# Fitting a two-helix minibinder to Csm2

Our starting design is an 88-residue minibinder with two helices, both lying against a largely helical surface of the bacterial CRISPR system Cms protein Csm2.

Target: MNQSGKKEYYSSGGRGGHGYKQGSGMGAQDREDSWSRRRGEELKDLSKIDAAKIVEISDDVGKRLKEADLKINQIRRFLDEVRQIESDLKRGRFNPDRIILLRPKLAYAVGRQPKVKDLMNVLDPALQSGAKSEENFNKLLRLIEGIVAYHRYYGGSN

Starting design: SEEEIKEEFEEPMEKAKEQMFSQYKKIRKKLEKKLERLRKSGGSGGEAVKKVEKRMEKQRELYERTLEEMEEKFEEELEEELEEEEEE

In the binder's first helix, F9 meets target R112, while P12, M13 and A16 gather around target Y108. Farther along, Q19, M20, Q23 and I27 follow target P104, I100 and D97. The second helix covers target D97, R98, L101 and K105, and its E77 reaches target Y108 and R112.

Every structure and binding change we discuss is a computational prediction, not an experimental observation. Each mutant is built from the best design so far, the incumbent, and compared with it. Mutations always refer to the binder.

## 1. M13V/E18A

We begin with a pair predicted to be very damaging. M13 rests against target Y108, whereas E18 has no lasting partner. Shortening the methionine may remove support for the ring, but the mutant cannot be placed reliably, so we cannot check. We keep the starting design.

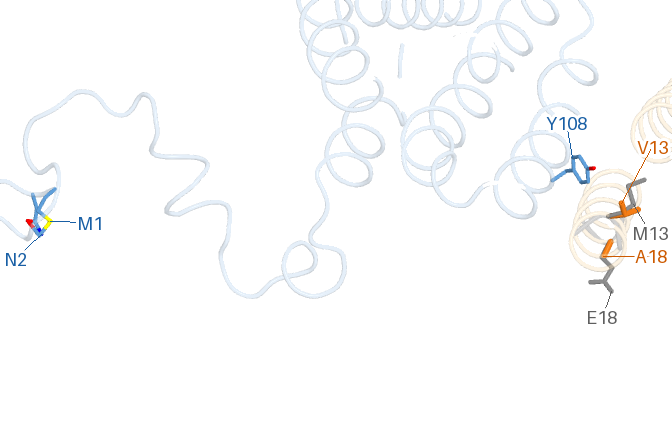
E18A and M13V with target M1, N2 and Y108, showing old side chains in gray, new ones in orange and target residues in blue. These views use one predicted model apiece and draw its polar contacts as dashes; some don't hold up in repeat predictions, and the text doesn't count them.

## 2. E11Y/M70Y

This mutant is predicted to be severely harmful. E11 lies outside the interface, while M70 leans on target K105. A rigid ring might fit poorly where flexible methionine sits, though without a trustworthy complex we cannot blame either tyrosine.

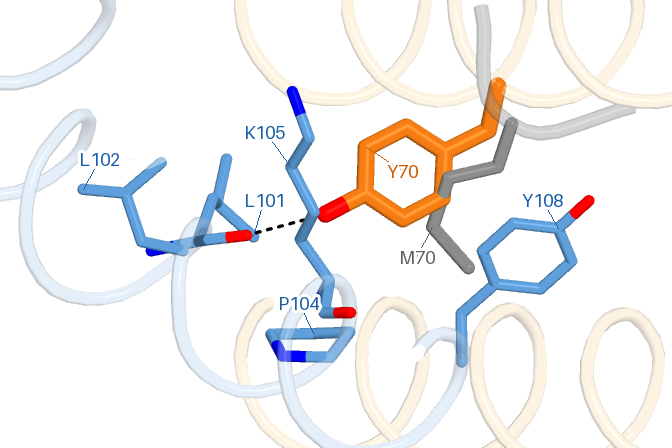
M70Y with target L101, L102, P104, K105 and Y108.

## 3. E8R/E77D

These mutations are predicted to be helpful, and they give us a new incumbent. The binder shifts, and the shorter D77 keeps the hydrogen bond to target Y108 and the salt bridge to R112, while also nestling against that arginine. A closer fit may explain the gain. R8, replacing a glutamate that only grazed R112, brings two positive charges together, so its contribution is unclear.

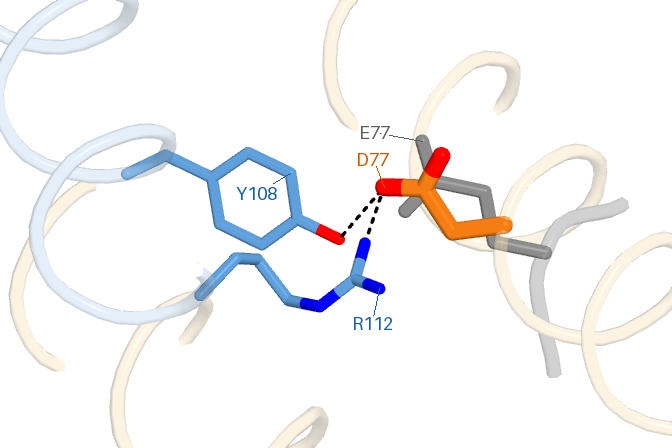
E77D with target Y108 and R112.

## 4. Q59V/E64A

This pair is predicted to be advantageous, and we carry both forward. V59 touches target D97 just as glutamine did, and position 64 stays off the interface. The contacts leave the gain unexplained.

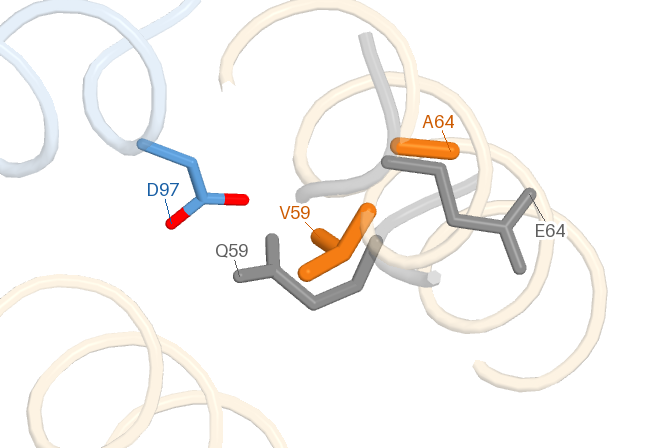
Q59V and E64A with target D97.

## 5. R8N/M70E

The combination is predicted to be harmful. N8 leaves target R112, and E70 adds salt bridges to target R77 and K105. That sounds attractive, but the binder moves: F9 loses R112, and P12 loses Y108 and G111. The new charge pairs and other contacts apparently cannot repay those losses.

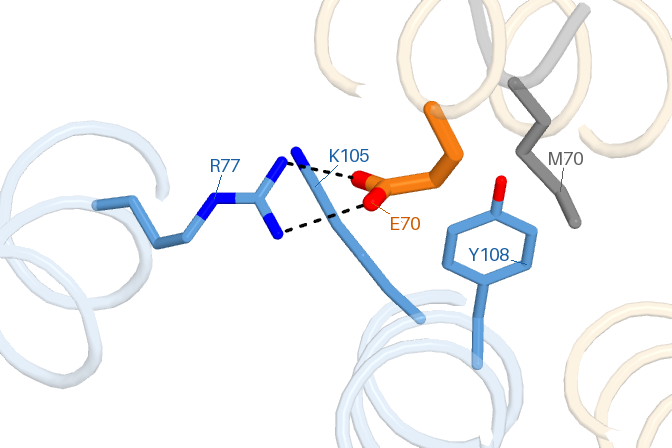
M70E with target R77, K105 and Y108.

## 6. Q23Y/I27K

Here the change is predicted to be harmless, with no real gain. Y23 extends glutamine's contact with target I100 to L101 and hydrogen-bonds to D97. K27 turns isoleucine's contact with D97 into a salt bridge, while binder V59 loses that residue. These exchanges may simply cancel, and the incumbent stays.

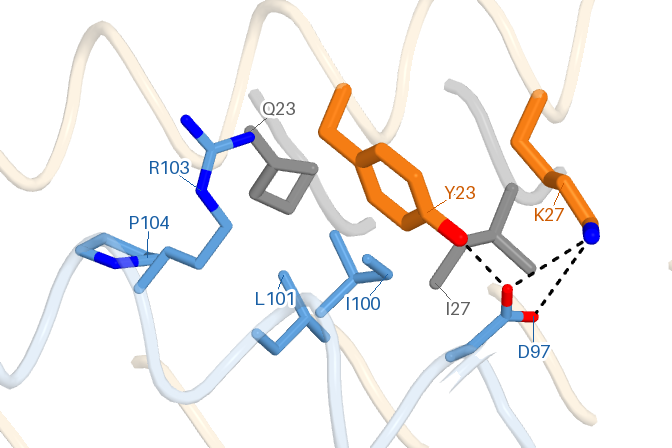
Q23Y and I27K with target D97, I100, L101, R103 and P104.

## 7. P12H/Q19V

These substitutions are predicted to be highly damaging. H12 hydrogen-bonds to the backbone of target G111 but gives up proline's contact with Y108. V19 still touches target P104, as glutamine did. Histidine may be too bulky to sit beside the ring, although valine, a poor helix former, could share the blame.

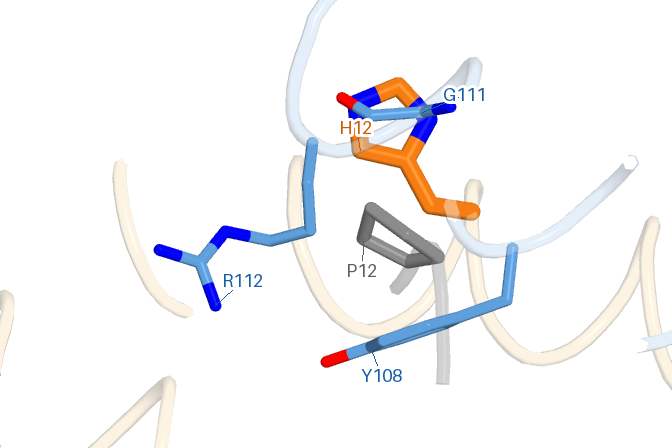
P12H with target Y108, G111 and R112.

## 8. R8G/E69N

This pair is predicted to be damaging. G8 only skims target R112. N69 escapes glutamate's repulsion from target E81 but forfeits its salt bridge to K105, and binder D77 loses both Y108 and R112. Glycine may also loosen the helix, so removing like-charge neighbours seems to cost more than it saves.

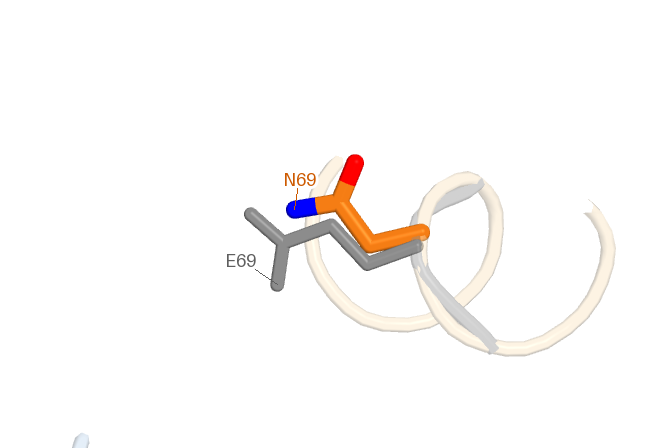
E69N, with the old binder overlaid on the new pose and no target residue near enough to draw.

## 9. M13V/D77Y

The result is predicted to be very harmful, and no dependable binding arrangement emerges. Both original side chains touch target Y108, and tyrosine cannot replace aspartate's salt bridge to target R112. Disturbing this patch from both helices may be too much.

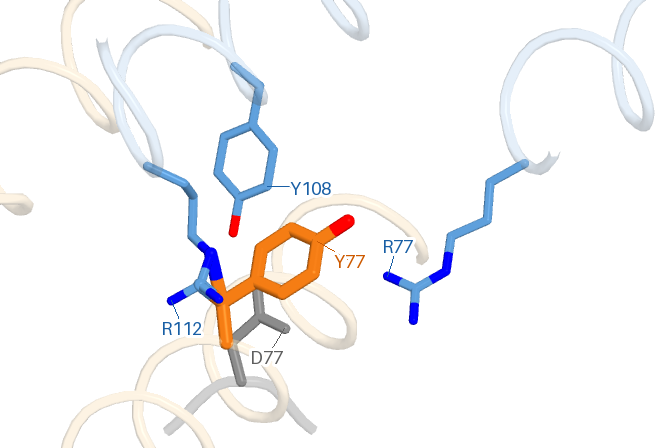
D77Y with target R77, Y108 and R112.

## 10. Q23R/D77N

This mutant is predicted to be severely damaging, and its placement is also uncertain. Arginine introduces a charge where Q23 met hydrophobic target I100. Asparagine keeps roughly the shape of D77 but removes the charge facing target R112. That suggests the acid matters, though neither change is isolated.

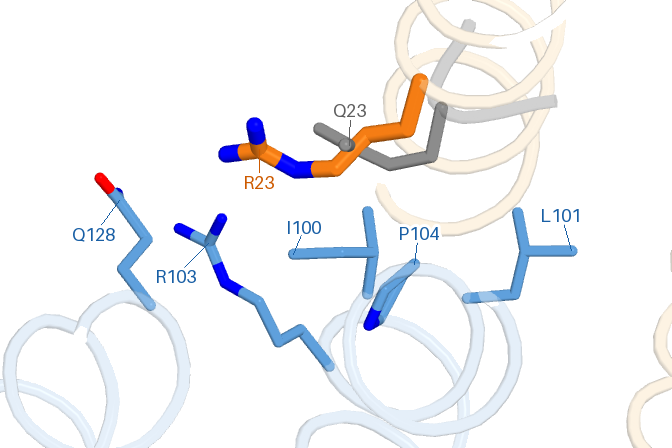
Q23R with target I100, L101, R103, P104 and Q128.

## 11. P12A/K30R

These changes are predicted to be strongly advantageous, and the mutant becomes our incumbent. A12 retains proline's contacts with target Y108 and G111 and adds R112. Binder R8 now hydrogen-bonds to the R112 backbone and M70 reaches Y108, although E69 loses its bridge to K105 and D77 its hydrogen bond to Y108.

Alanine is small and restores the backbone hydrogen-bond donor that proline lacks, so it plausibly lets a more regular helix settle closer. Position 30 stays clear of the target, but we cannot exclude a contribution from it.

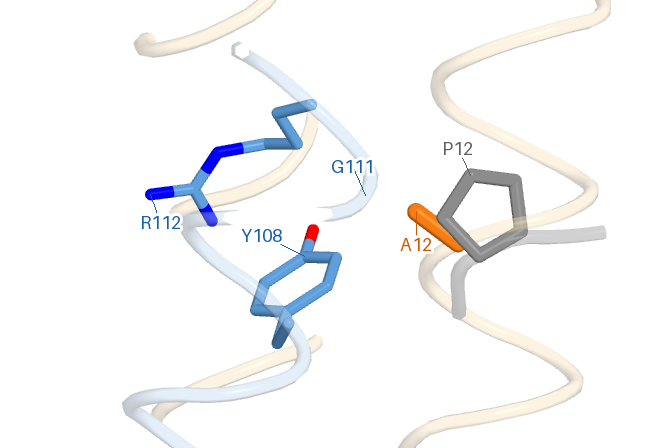
P12A with target Y108, G111 and R112.

## 12. M13V

On its own, M13V is predicted to be harmful. Valine still touches target Y108, and binder E69 even regains its bridge to K105. The shorter, branched side chain probably covers the ring less well or suits the helix less.

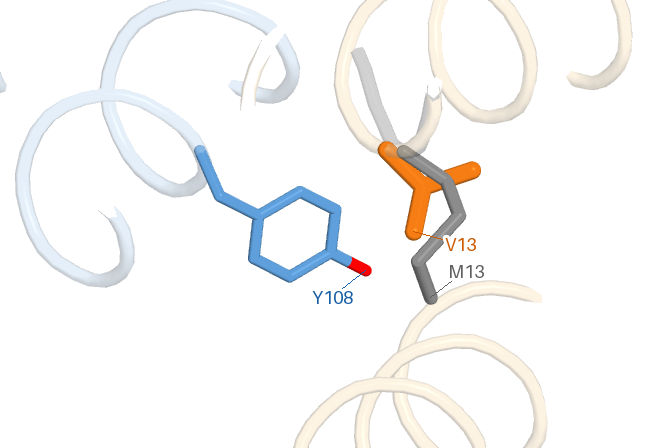
M13V with target Y108, with the old binder overlaid on the new pose.

## 13. I27A

This truncation is predicted to be damaging. In the incumbent, I27 spans target D97, I100 and L101, whereas alanine just brushes D97. Binder Y63 and T66 pick up L101, but V59 loses D97. Position 27 seems to need a side chain with some reach.

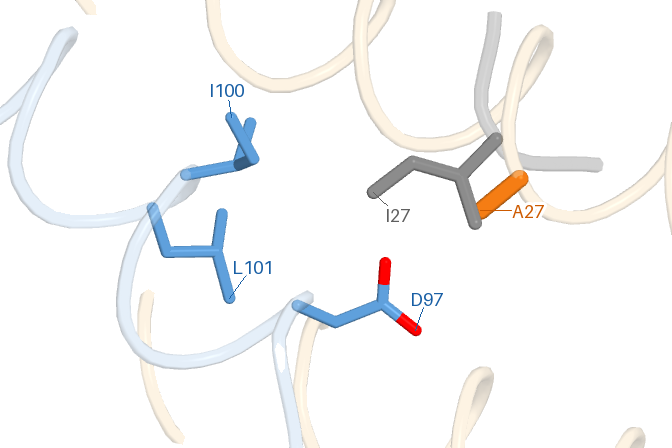
I27A with target D97, I100 and L101.

## 14. M13V/K73Q

Together these are predicted to be tolerated, about level with the incumbent, which we keep. V13 stays against target Y108, while Q73 meets target R77, a contact the incumbent's lysine lacks. Since M13V alone is unfavorable, glutamine appears to compensate.

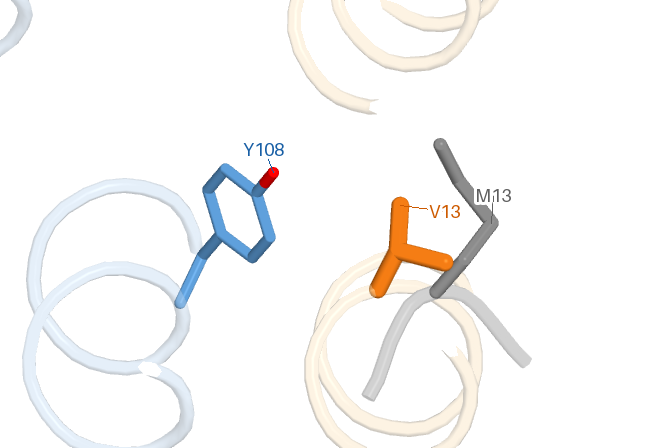
M13V with target Y108.

## 15. K73Q

Alone, K73Q is predicted to be helpful, and we adopt it. Neutral glutamine rests against target R77, which would tend to repel lysine. Nearby, binder E76 gains a salt bridge to that arginine, D77 gains one to target R76, and E80 switches from R77 to R76. Removing the positive charge probably lets this acidic stretch engage the arginines better.

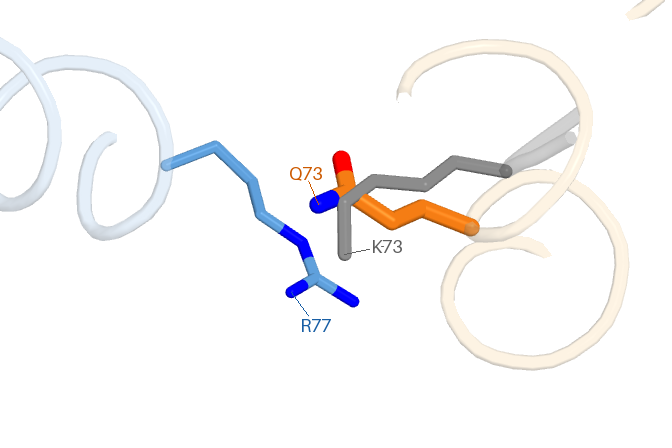
K73Q with target R77.

## 16. Y24F/E81T

This pair is predicted to be harmless, but brings no advantage. F24 grazes target L101 just as tyrosine does, and T81 drops a faint contact with target Q113. Both positions look peripheral, and the incumbent stands.

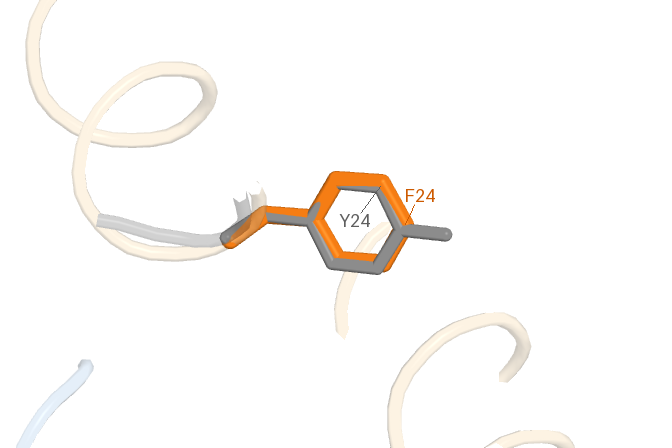
Y24F, with no target residue near enough to draw.

## 17. K33G

The mutation is predicted to be tolerated, leaving binding essentially unchanged. Neither lysine nor glycine engages the target here. Binder E84 gains a salt bridge to target K71 without evident benefit, so we retain lysine.

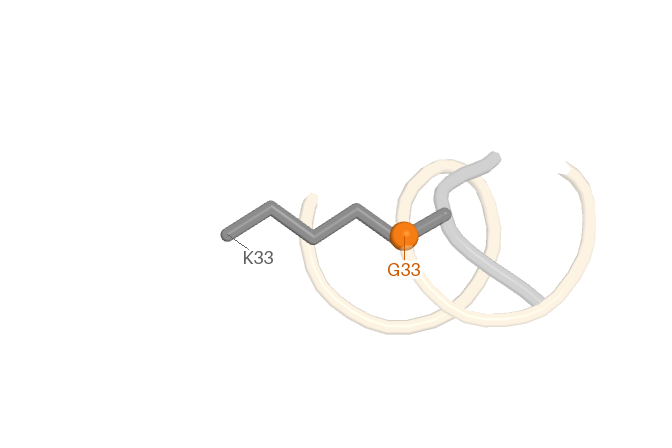
K33G, with no target residue near enough to draw.

## What Csm2 wants from a binder

The best design is mutant 15, carrying E8R/P12A/K30R/Q59V/E64A/K73Q/E77D. It is predicted to bind far better than the start, with a confidently modelled interface.

Final design: SEEEIKERFEEAMEKAKEQMFSQYKKIRKRLEKKLERLRKSGGSGGEAVKKVEKRMEKVRELYARTLEEMEEQFEEDLEEELEEEEEE

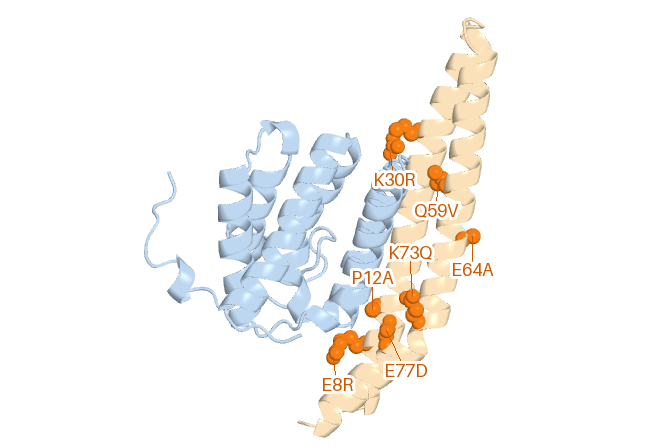
The whole final complex, with the target in pale blue, the binder in pale orange and side chains that differ from the start as orange spheres.

The predictions favor close, nonpolar coverage of target Y108, supplied by binder A12, M13, A16 and M70, with F9 and R8 at neighbouring R112. Position 12 appears to suit a small helix former, and position 13 prefers methionine to valine. Along the target's D97 to P104 stretch, binder M20, Q23, I27, V59 and L62 continue the contact, with a substantial side chain favored at 27.

Facing target R76, R77 and R112, the predictions favor acids at binder positions 76, 77 and 80, and neutral glutamine at 73. They argue against lysine at 73, alanine at 27 and, less certainly, bulk at 12 or losing the acid at 77. An added salt bridge or hydrogen bond appears to be a poor trade when it comes with a looser fit around target Y108 and R112.